# Reshaping a nanobody against FliT

The target is FliT, a flagellar protein from Gammaproteobacteria. Its binding site is helical, with hydrophobic side chains bordered by charged ones.

Target sequence: MPSDLQRLDSILADTEKLIQLAQEGEWDTVVKLEKARDTDIQHLFETPPDIEAVVLAEAIQLVLDKNKILTQFLLSQRDSLRMEMSQAGHAHKAINAYLTTVNS

Starting nanobody: EVKLVESGGGLVQPGGSLRLSCAASGFTSSIFMMGWYRQTPGKQRDLVADIIVGDLTDYGDSVKGRFTISRDNTKNTVYLQMNSLKPEDTAVYYCAALARSRSSTFYWGQGTQVTVSS

This is the structural model for those sequences.
Amino acid sequence: MPSDLQRLDSILADTEKLIQLAQEGEWDTVVKLEKARDTDIQHLFETPPDIEAVVLAEAIQLVLDKNKILTQFLLSQRDSLRMEMSQAGHAHKAINAYLTTVNS
Amino acid sequence: EVKLVESGGGLVQPGGSLRLSCAASGFTSSIFMMGWYRQTPGKQRDLVADIIVGDLTDYGDSVKGRFTISRDNTKNTVYLQMNSLKPEDTAVYYCAALARSRSSTFYWGQGTQVTVSS
């Protein structure tokens, strides 16, 4: 049975991986991993976690900060794809727009 | 083979409600975006609502507060609940999906007519 600290470590690792996968355009894996992380977060907070308060607070803030980065990236991708869908019906490679945005 | 099948359109009185459904089949990868667009004759397709990875939703300005998009991932189905319908909501409503970010291939349904008239 994983400890609360082990669950937290897994959540942190997943959070970093989500951003990497999104930057790479690996949407299938992003969907799967986000779902697994959500489940782990729910389990961690079913009862008060057995984790030192300072460690928990720092980890929560890191997850929140990284979630904002991921959300902003996903919304940017949506906006780019909407522009492509509204123009003349020709698909544009979303991965090229994604890579340009992330790497600039 | 990828298919998007819309249903739920029809004729409704102003102030009424309709619920559109779009069932997706044949996708081999996760869908990044599903949504609804609408078109009146002689105009471009306008965004009504979409939902993307992470269940993030957005709406066209003219429908905010009246329409709600939702998704049932167990059925690969997206819904559009349309309340407080107005004559200007009259259009053909198209379901759209993007499954692969690398190819940016957009899939469209055949459309379903929504008519709001007294």

Numbering is sequential along each chain, not by an antibody scheme. All structures and binding outcomes here are computed predictions, not measurements. Each variant makes replacements in the current lead, the best nanobody so far, and they carry forward only where stated.

## L56P

In CDR2, L56 rests against target T71, L74 and L75. Does predicted binding survive L56P intact?

No, it weakens, and no reliable pose emerges. Proline probably sacrifices hydrophobic contact and constrains the loop.

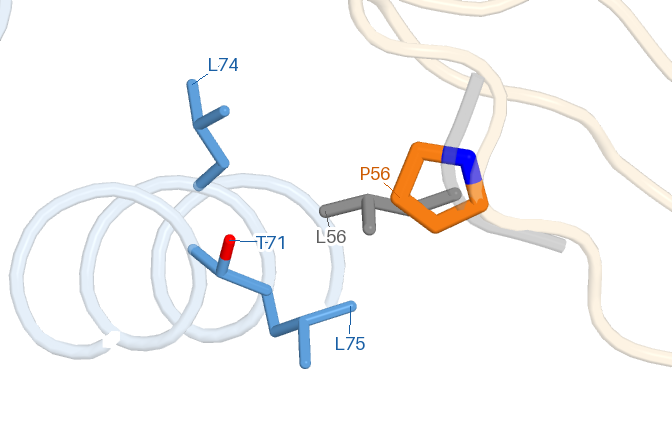
L56P beside target T71, L74 and L75, with the old side chain gray, the new one orange and target residues blue. These views use one predicted model apiece and draw its polar contacts as dashes; the text goes by what most predictions agree on, which may be fewer bonds.

## S101G

In CDR3, S101 only grazes target G25. Is modelled binding tighter or looser after S101G?

Neither, really. Glycine makes no lasting contact, suggesting that the serine contributes little.

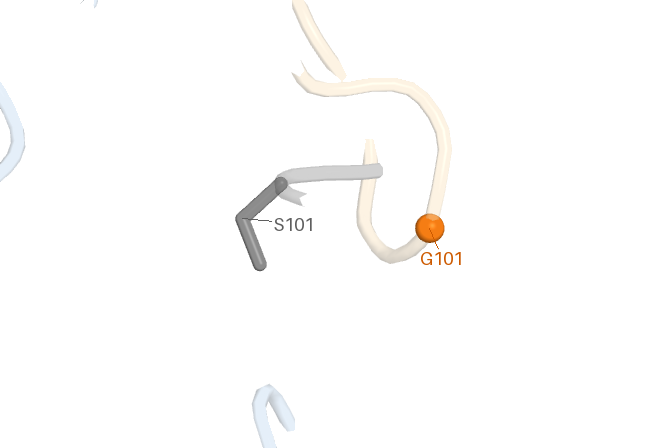
S101G, with the old binder overlaid on the new pose and no target residue near enough to draw.

## D58Y

In CDR2, D58 forms salt bridges with target R78 and R82. What is D58Y likely to do to binding?

Likely diminish it. The pose becomes uncertain, perhaps because this particular lead depends on charge pairing that neutral tyrosine cannot supply.

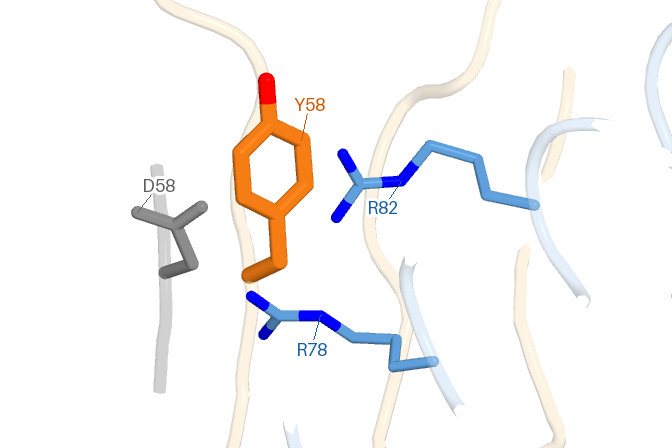
D58Y beside target R78 and R82.

## I52W

In CDR2, I52 nestles against target L74 and R78. How would you characterise the effect of I52W?

Unfavourable: predicted binding suffers. No convincing pose is found, and the bulky indole may simply not fit.

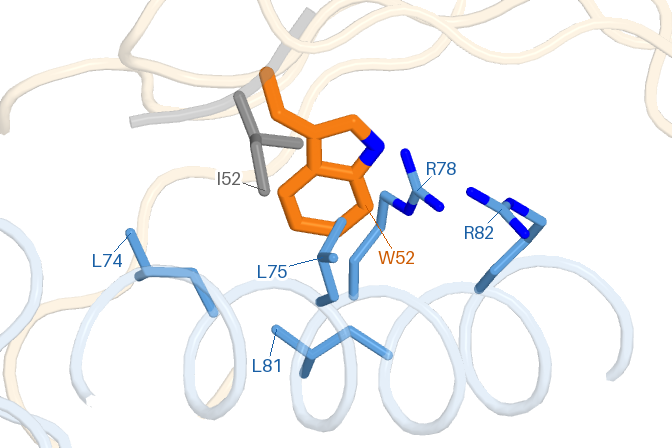
I52W among target L74, L75, R78, L81 and R82.

## L98V

In CDR3, L98 touches target L81. Would swapping the current lead for the L98V variant improve binding?

Yes, a large predicted improvement, and it becomes the current lead. V98 touches target M85 as well as L81. Binder M33 now reaches target L81 and binder R100 hydrogen-bonds to target Q77, though binder D58 loses its packing against target R78. The shorter side chain may let neighbouring residues settle closer.

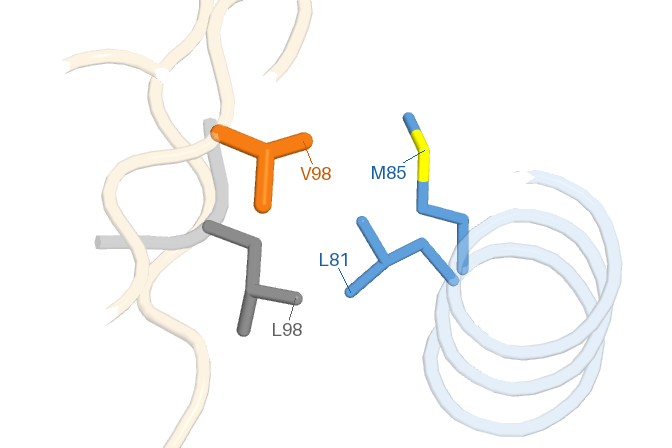
L98V beside target L81 and M85.

## S30D

In CDR1, S30 hydrogen-bonds to target D28 and touches V31. Does S30D push predicted affinity up or down?

Down, sharply. D30 keeps target V31 and gains a salt bridge to K35, but the hydrogen bonds to D28 vanish. A carboxylate probably suits that acidic neighbour much less than a hydroxyl does.

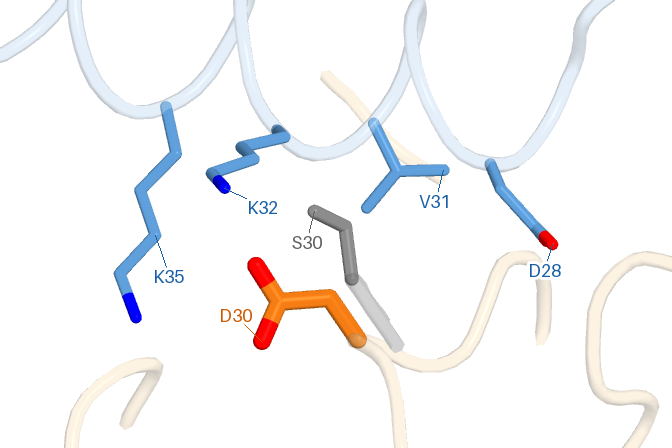
S30D among target D28, V31, K32 and K35.

## D50W

In CDR2, D50 forms a salt bridge with target R82. Does predicted binding survive D50W intact?

No, it weakens greatly, leaving no dependable pose. Lost charge pairing, added bulk or both could be responsible.

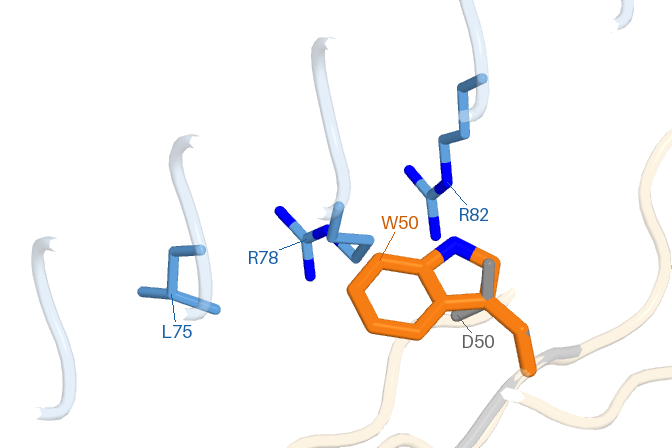
D50W overlaid on the earlier pose, beside target L75, R78 and R82.

## V53Y + R100D

In CDR2, V53 touches target V31, E34 and L74, while R100 in CDR3 meets target W27 and hydrogen-bonds to Q77. Is binding tighter or looser after V53Y + R100D?

Much looser, by prediction. Y53 keeps only target V31, and D100 has no stable partner. Tyrosine may be too large, and aspartate may be repelled by target D28, but their effects cannot be separated.

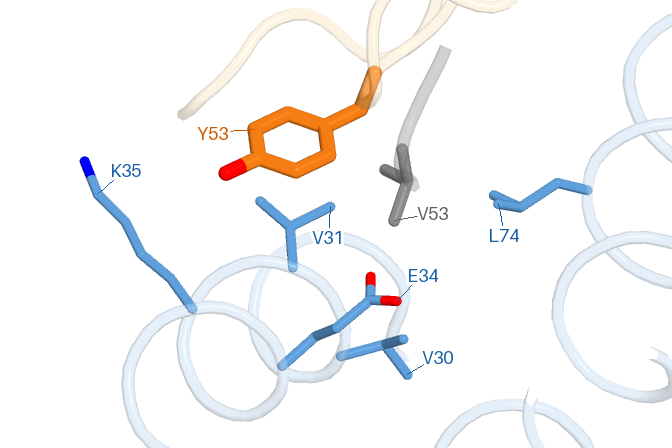
V53Y among target V30, V31, E34, K35 and L74.

## F32R

In CDR1, F32 sits among target W27, L74, Q77 and L81. What is F32R likely to do to binding?

Likely diminish it severely. No trustworthy pose remains, plausibly because burying a charge in this largely hydrophobic patch is costly.

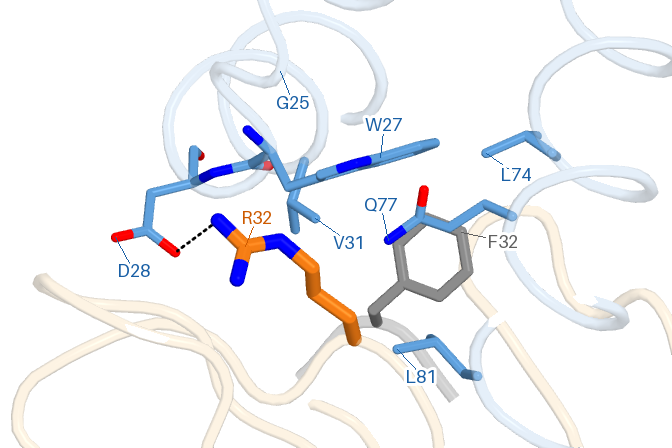
F32R with nearby target residues, including W27, L74, Q77 and L81.

## V98L + S103D

In CDR3, V98 contacts target L81 and M85, while S103 has no regular contact. How would you characterise the effect of V98L + S103D?

Strongly unfavourable: predicted binding suffers. L98 loses target M85, D103 remains unengaged, and binder V53 leaves target E34 and L74. Given the earlier L98V result, leucine is the likelier cause, though aspartate may contribute.

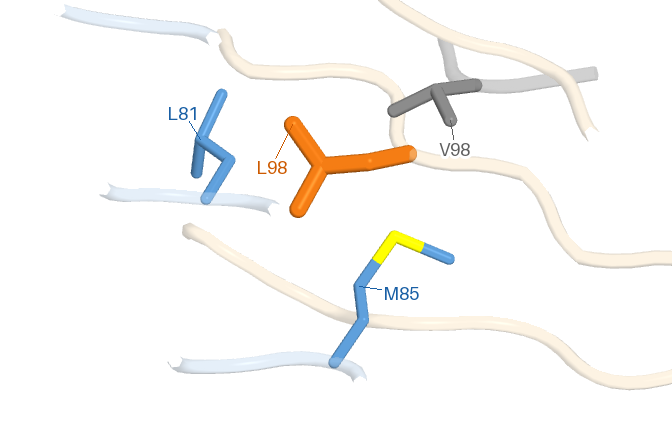
V98L beside target L81 and M85.

## F106P

In CDR3, F106 lies against target E84 and M85. Would the F106P variant improve on the current lead?

No, a large predicted setback. P106 keeps only target M85, and binder R100 loses target W27 and Q77. Proline's restricted backbone may distort the loop.

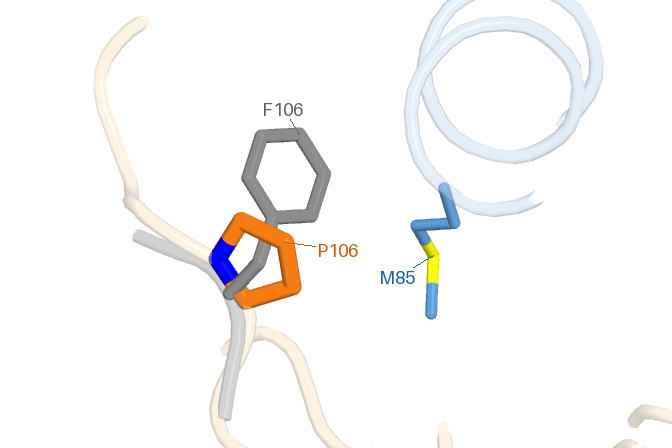
F106P beside target M85, with the old binder overlaid on the new pose.

## F32Y

The ring of binder F32 contacts target W27, L74, Q77 and L81. Does F32Y push predicted affinity up or down?

Far down. Y32 hydrogen-bonds to the target backbone at L74 and R78 but stops packing against L74, and binder R100 loses its bond to target Q77. Accommodating the hydroxyl seems to cost more than its bonds repay.

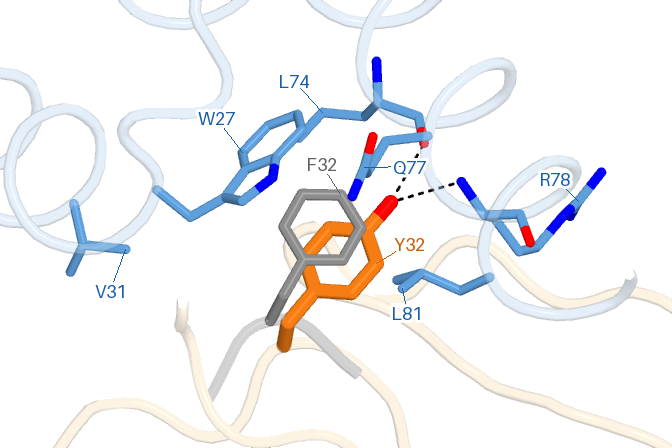
F32Y among target W27, V31, L74, Q77, R78 and L81.

## V53G

Binder V53 lies against target V31, E34 and L74. Does predicted binding survive V53G intact?

No, it weakens greatly. The pose shifts, and G53 merely brushes target W27. Valine's compact bulk probably helps seat CDR2, whereas glycine leaves a gap and adds flexibility.

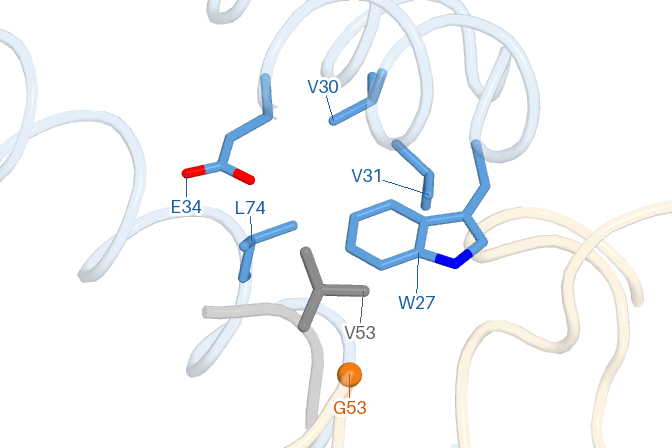
V53G among target W27, V30, V31, E34 and L74.

## R100T

Binder R100 touches target W27 and hydrogen-bonds to Q77. Is modelled binding tighter or looser after R100T?

Tighter, and this becomes the current lead. T100 keeps target W27 and trades Q77 for packing and a hydrogen bond with D28. Binder F32 gains target R78, while binder L56 loses target L75. A short side chain with a hydroxyl appears well matched to this spot.

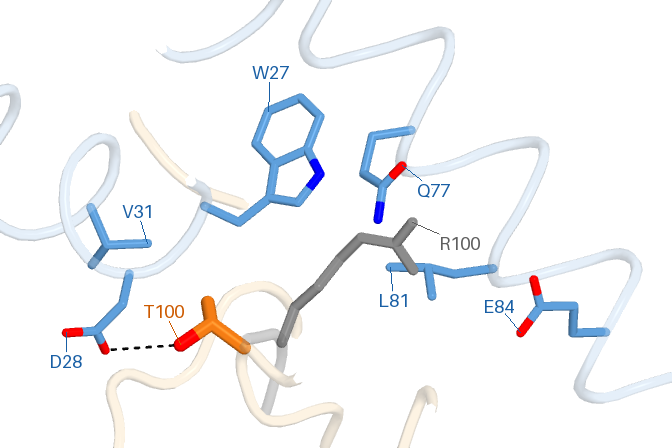
R100T with nearby target residues, including W27, D28 and Q77.

## T100H

Binder T100 now contacts target W27 and hydrogen-bonds to D28. What is T100H likely to do to binding?

Likely diminish it greatly. H100 still touches target D28 but loses the hydrogen bond and the W27 contact. Its ring probably cannot place a donor where threonine does.

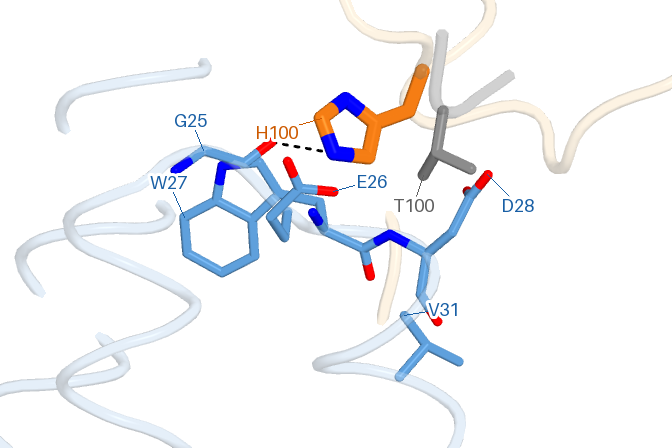
T100H among target G25, E26, W27, D28 and V31.

## D58Y + S104K

Binder D58 pairs with target R78 and R82, while S104 in CDR3 skims target L81 and E84. How would you characterise the effect of D58Y + S104K?

Neutral: predicted binding is about the same, and the current lead stays. Y58 rests on target R82 without salt bridges, and K104 finds no steady partner. D58Y alone harms the starting design, so either the improved interface tolerates it or lysine compensates in a way the contacts do not show.

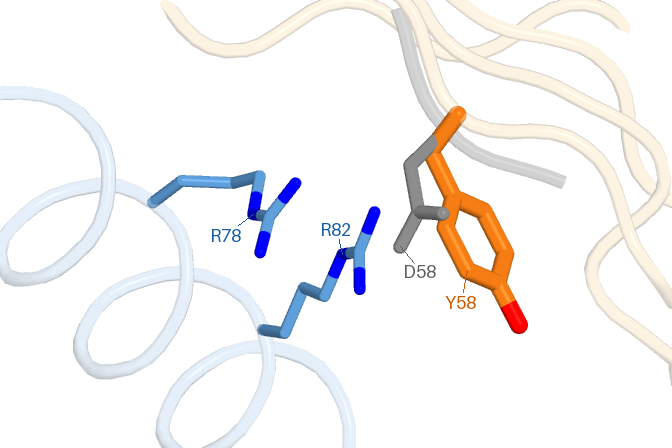
D58Y beside target R78 and R82.

## S104V + F106A

Binder S104 lightly touches target L81 and E84, and binder F106 covers target E84 and M85. Would the S104V + F106A variant improve on the current lead?

Yes, a predicted improvement, and both replacements carry forward. V104 has no persistent contact, and A106 keeps target M85. Binder R102 gains a salt bridge to target E84, and binder T105 settles against target E84 and M85. CDR3 may rearrange to suit this helix, though neither replacement can be credited alone.

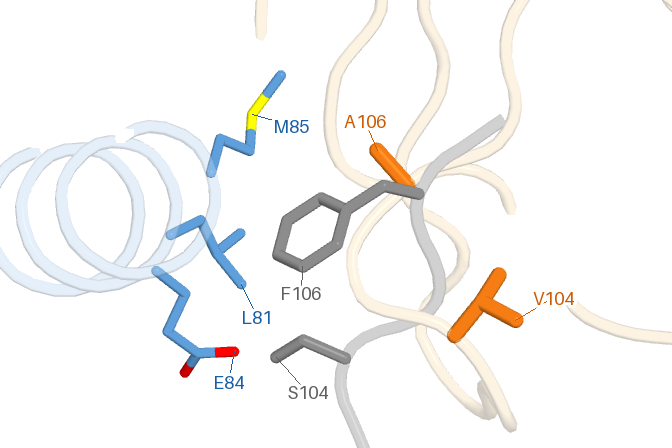
S104V + F106A beside target L81, E84 and M85.

## I52M

Binder I52 leans on target L74 and R78. Does I52M push predicted affinity up or down?

Down. M52 keeps the same partners, and binder M33 gains target R78, so the contacts do not explain the decline. Methionine's greater flexibility may carry a cost.

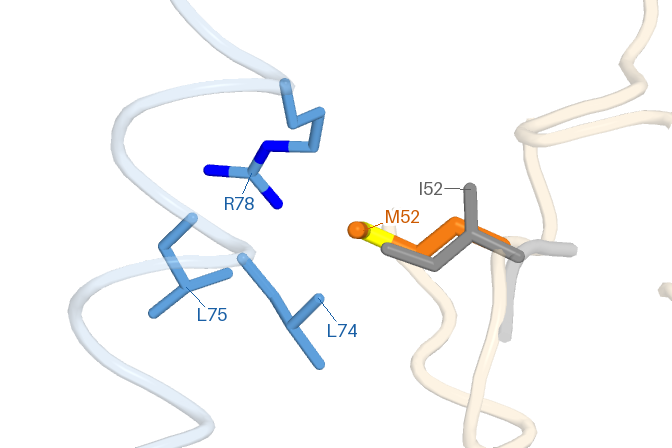
I52M beside target L74, L75 and R78.

## T100R

Binder T100 rests against target W27 and hydrogen-bonds to D28. Does predicted binding survive T100R intact?

No, it weakens greatly. R100 bonds to the backbone of target G25 instead, the pose shifts, and binder R102 and T105 lose target E84. The long arginine may be incompatible with the present arrangement of CDR3.

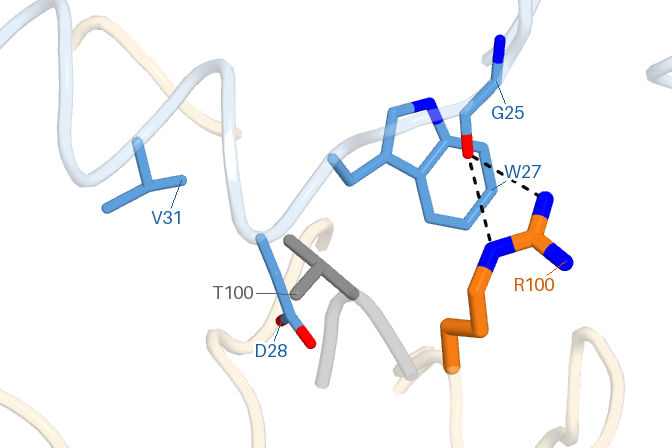
T100R among target G25, W27, D28 and V31.

## L98V + R100T + S104V + F106A

The best design overall carries these four replacements. It has a confidently modelled interface and is predicted to bind far better than the starting nanobody.

Final sequence: EVKLVESGGGLVQPGGSLRLSCAASGFTSSIFMMGWYRQTPGKQRDLVADIIVGDLTDYGDSVKGRFTISRDNTKNTVYLQMNSLKPEDTAVYYCAAVATSRSVTAYWGQGTQVTVSS

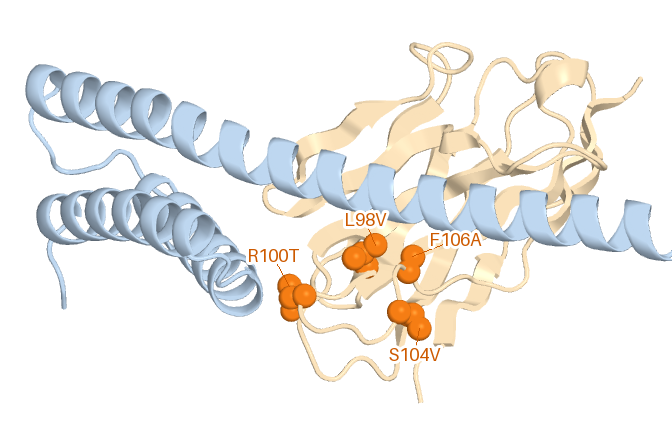
The final complex, with the target pale blue, the binder pale orange and the changed side chains as orange spheres.

## What does FliT want from a binder?

The predictions favour a closely fitted hydrophobic centre: binder F32 against target W27, L74 and L81, supported by I52, V53 and L56 in CDR2. Valine does better than leucine at binder position 98, and framework Y37 and W108, both untested, rest against target M85.

Around that centre, they favour small hydroxyl side chains at binder positions 30 and 100 for target D28, and aspartate at binder position 50 for target R82. Binder D58 also pairs with the target's arginines, though its importance seems to depend on context. Binder V104 and A106 are favoured together, with neighbouring CDR3 residues engaging target E84.

The predictions argue against proline at binder positions 56 and 106, tryptophan at 50 and 52, methionine at 52, glycine at 53, added polarity at 32, an acid at 30, and histidine or arginine at 100. A new hydrogen bond or salt bridge is not necessarily a gain when it disturbs an existing fit.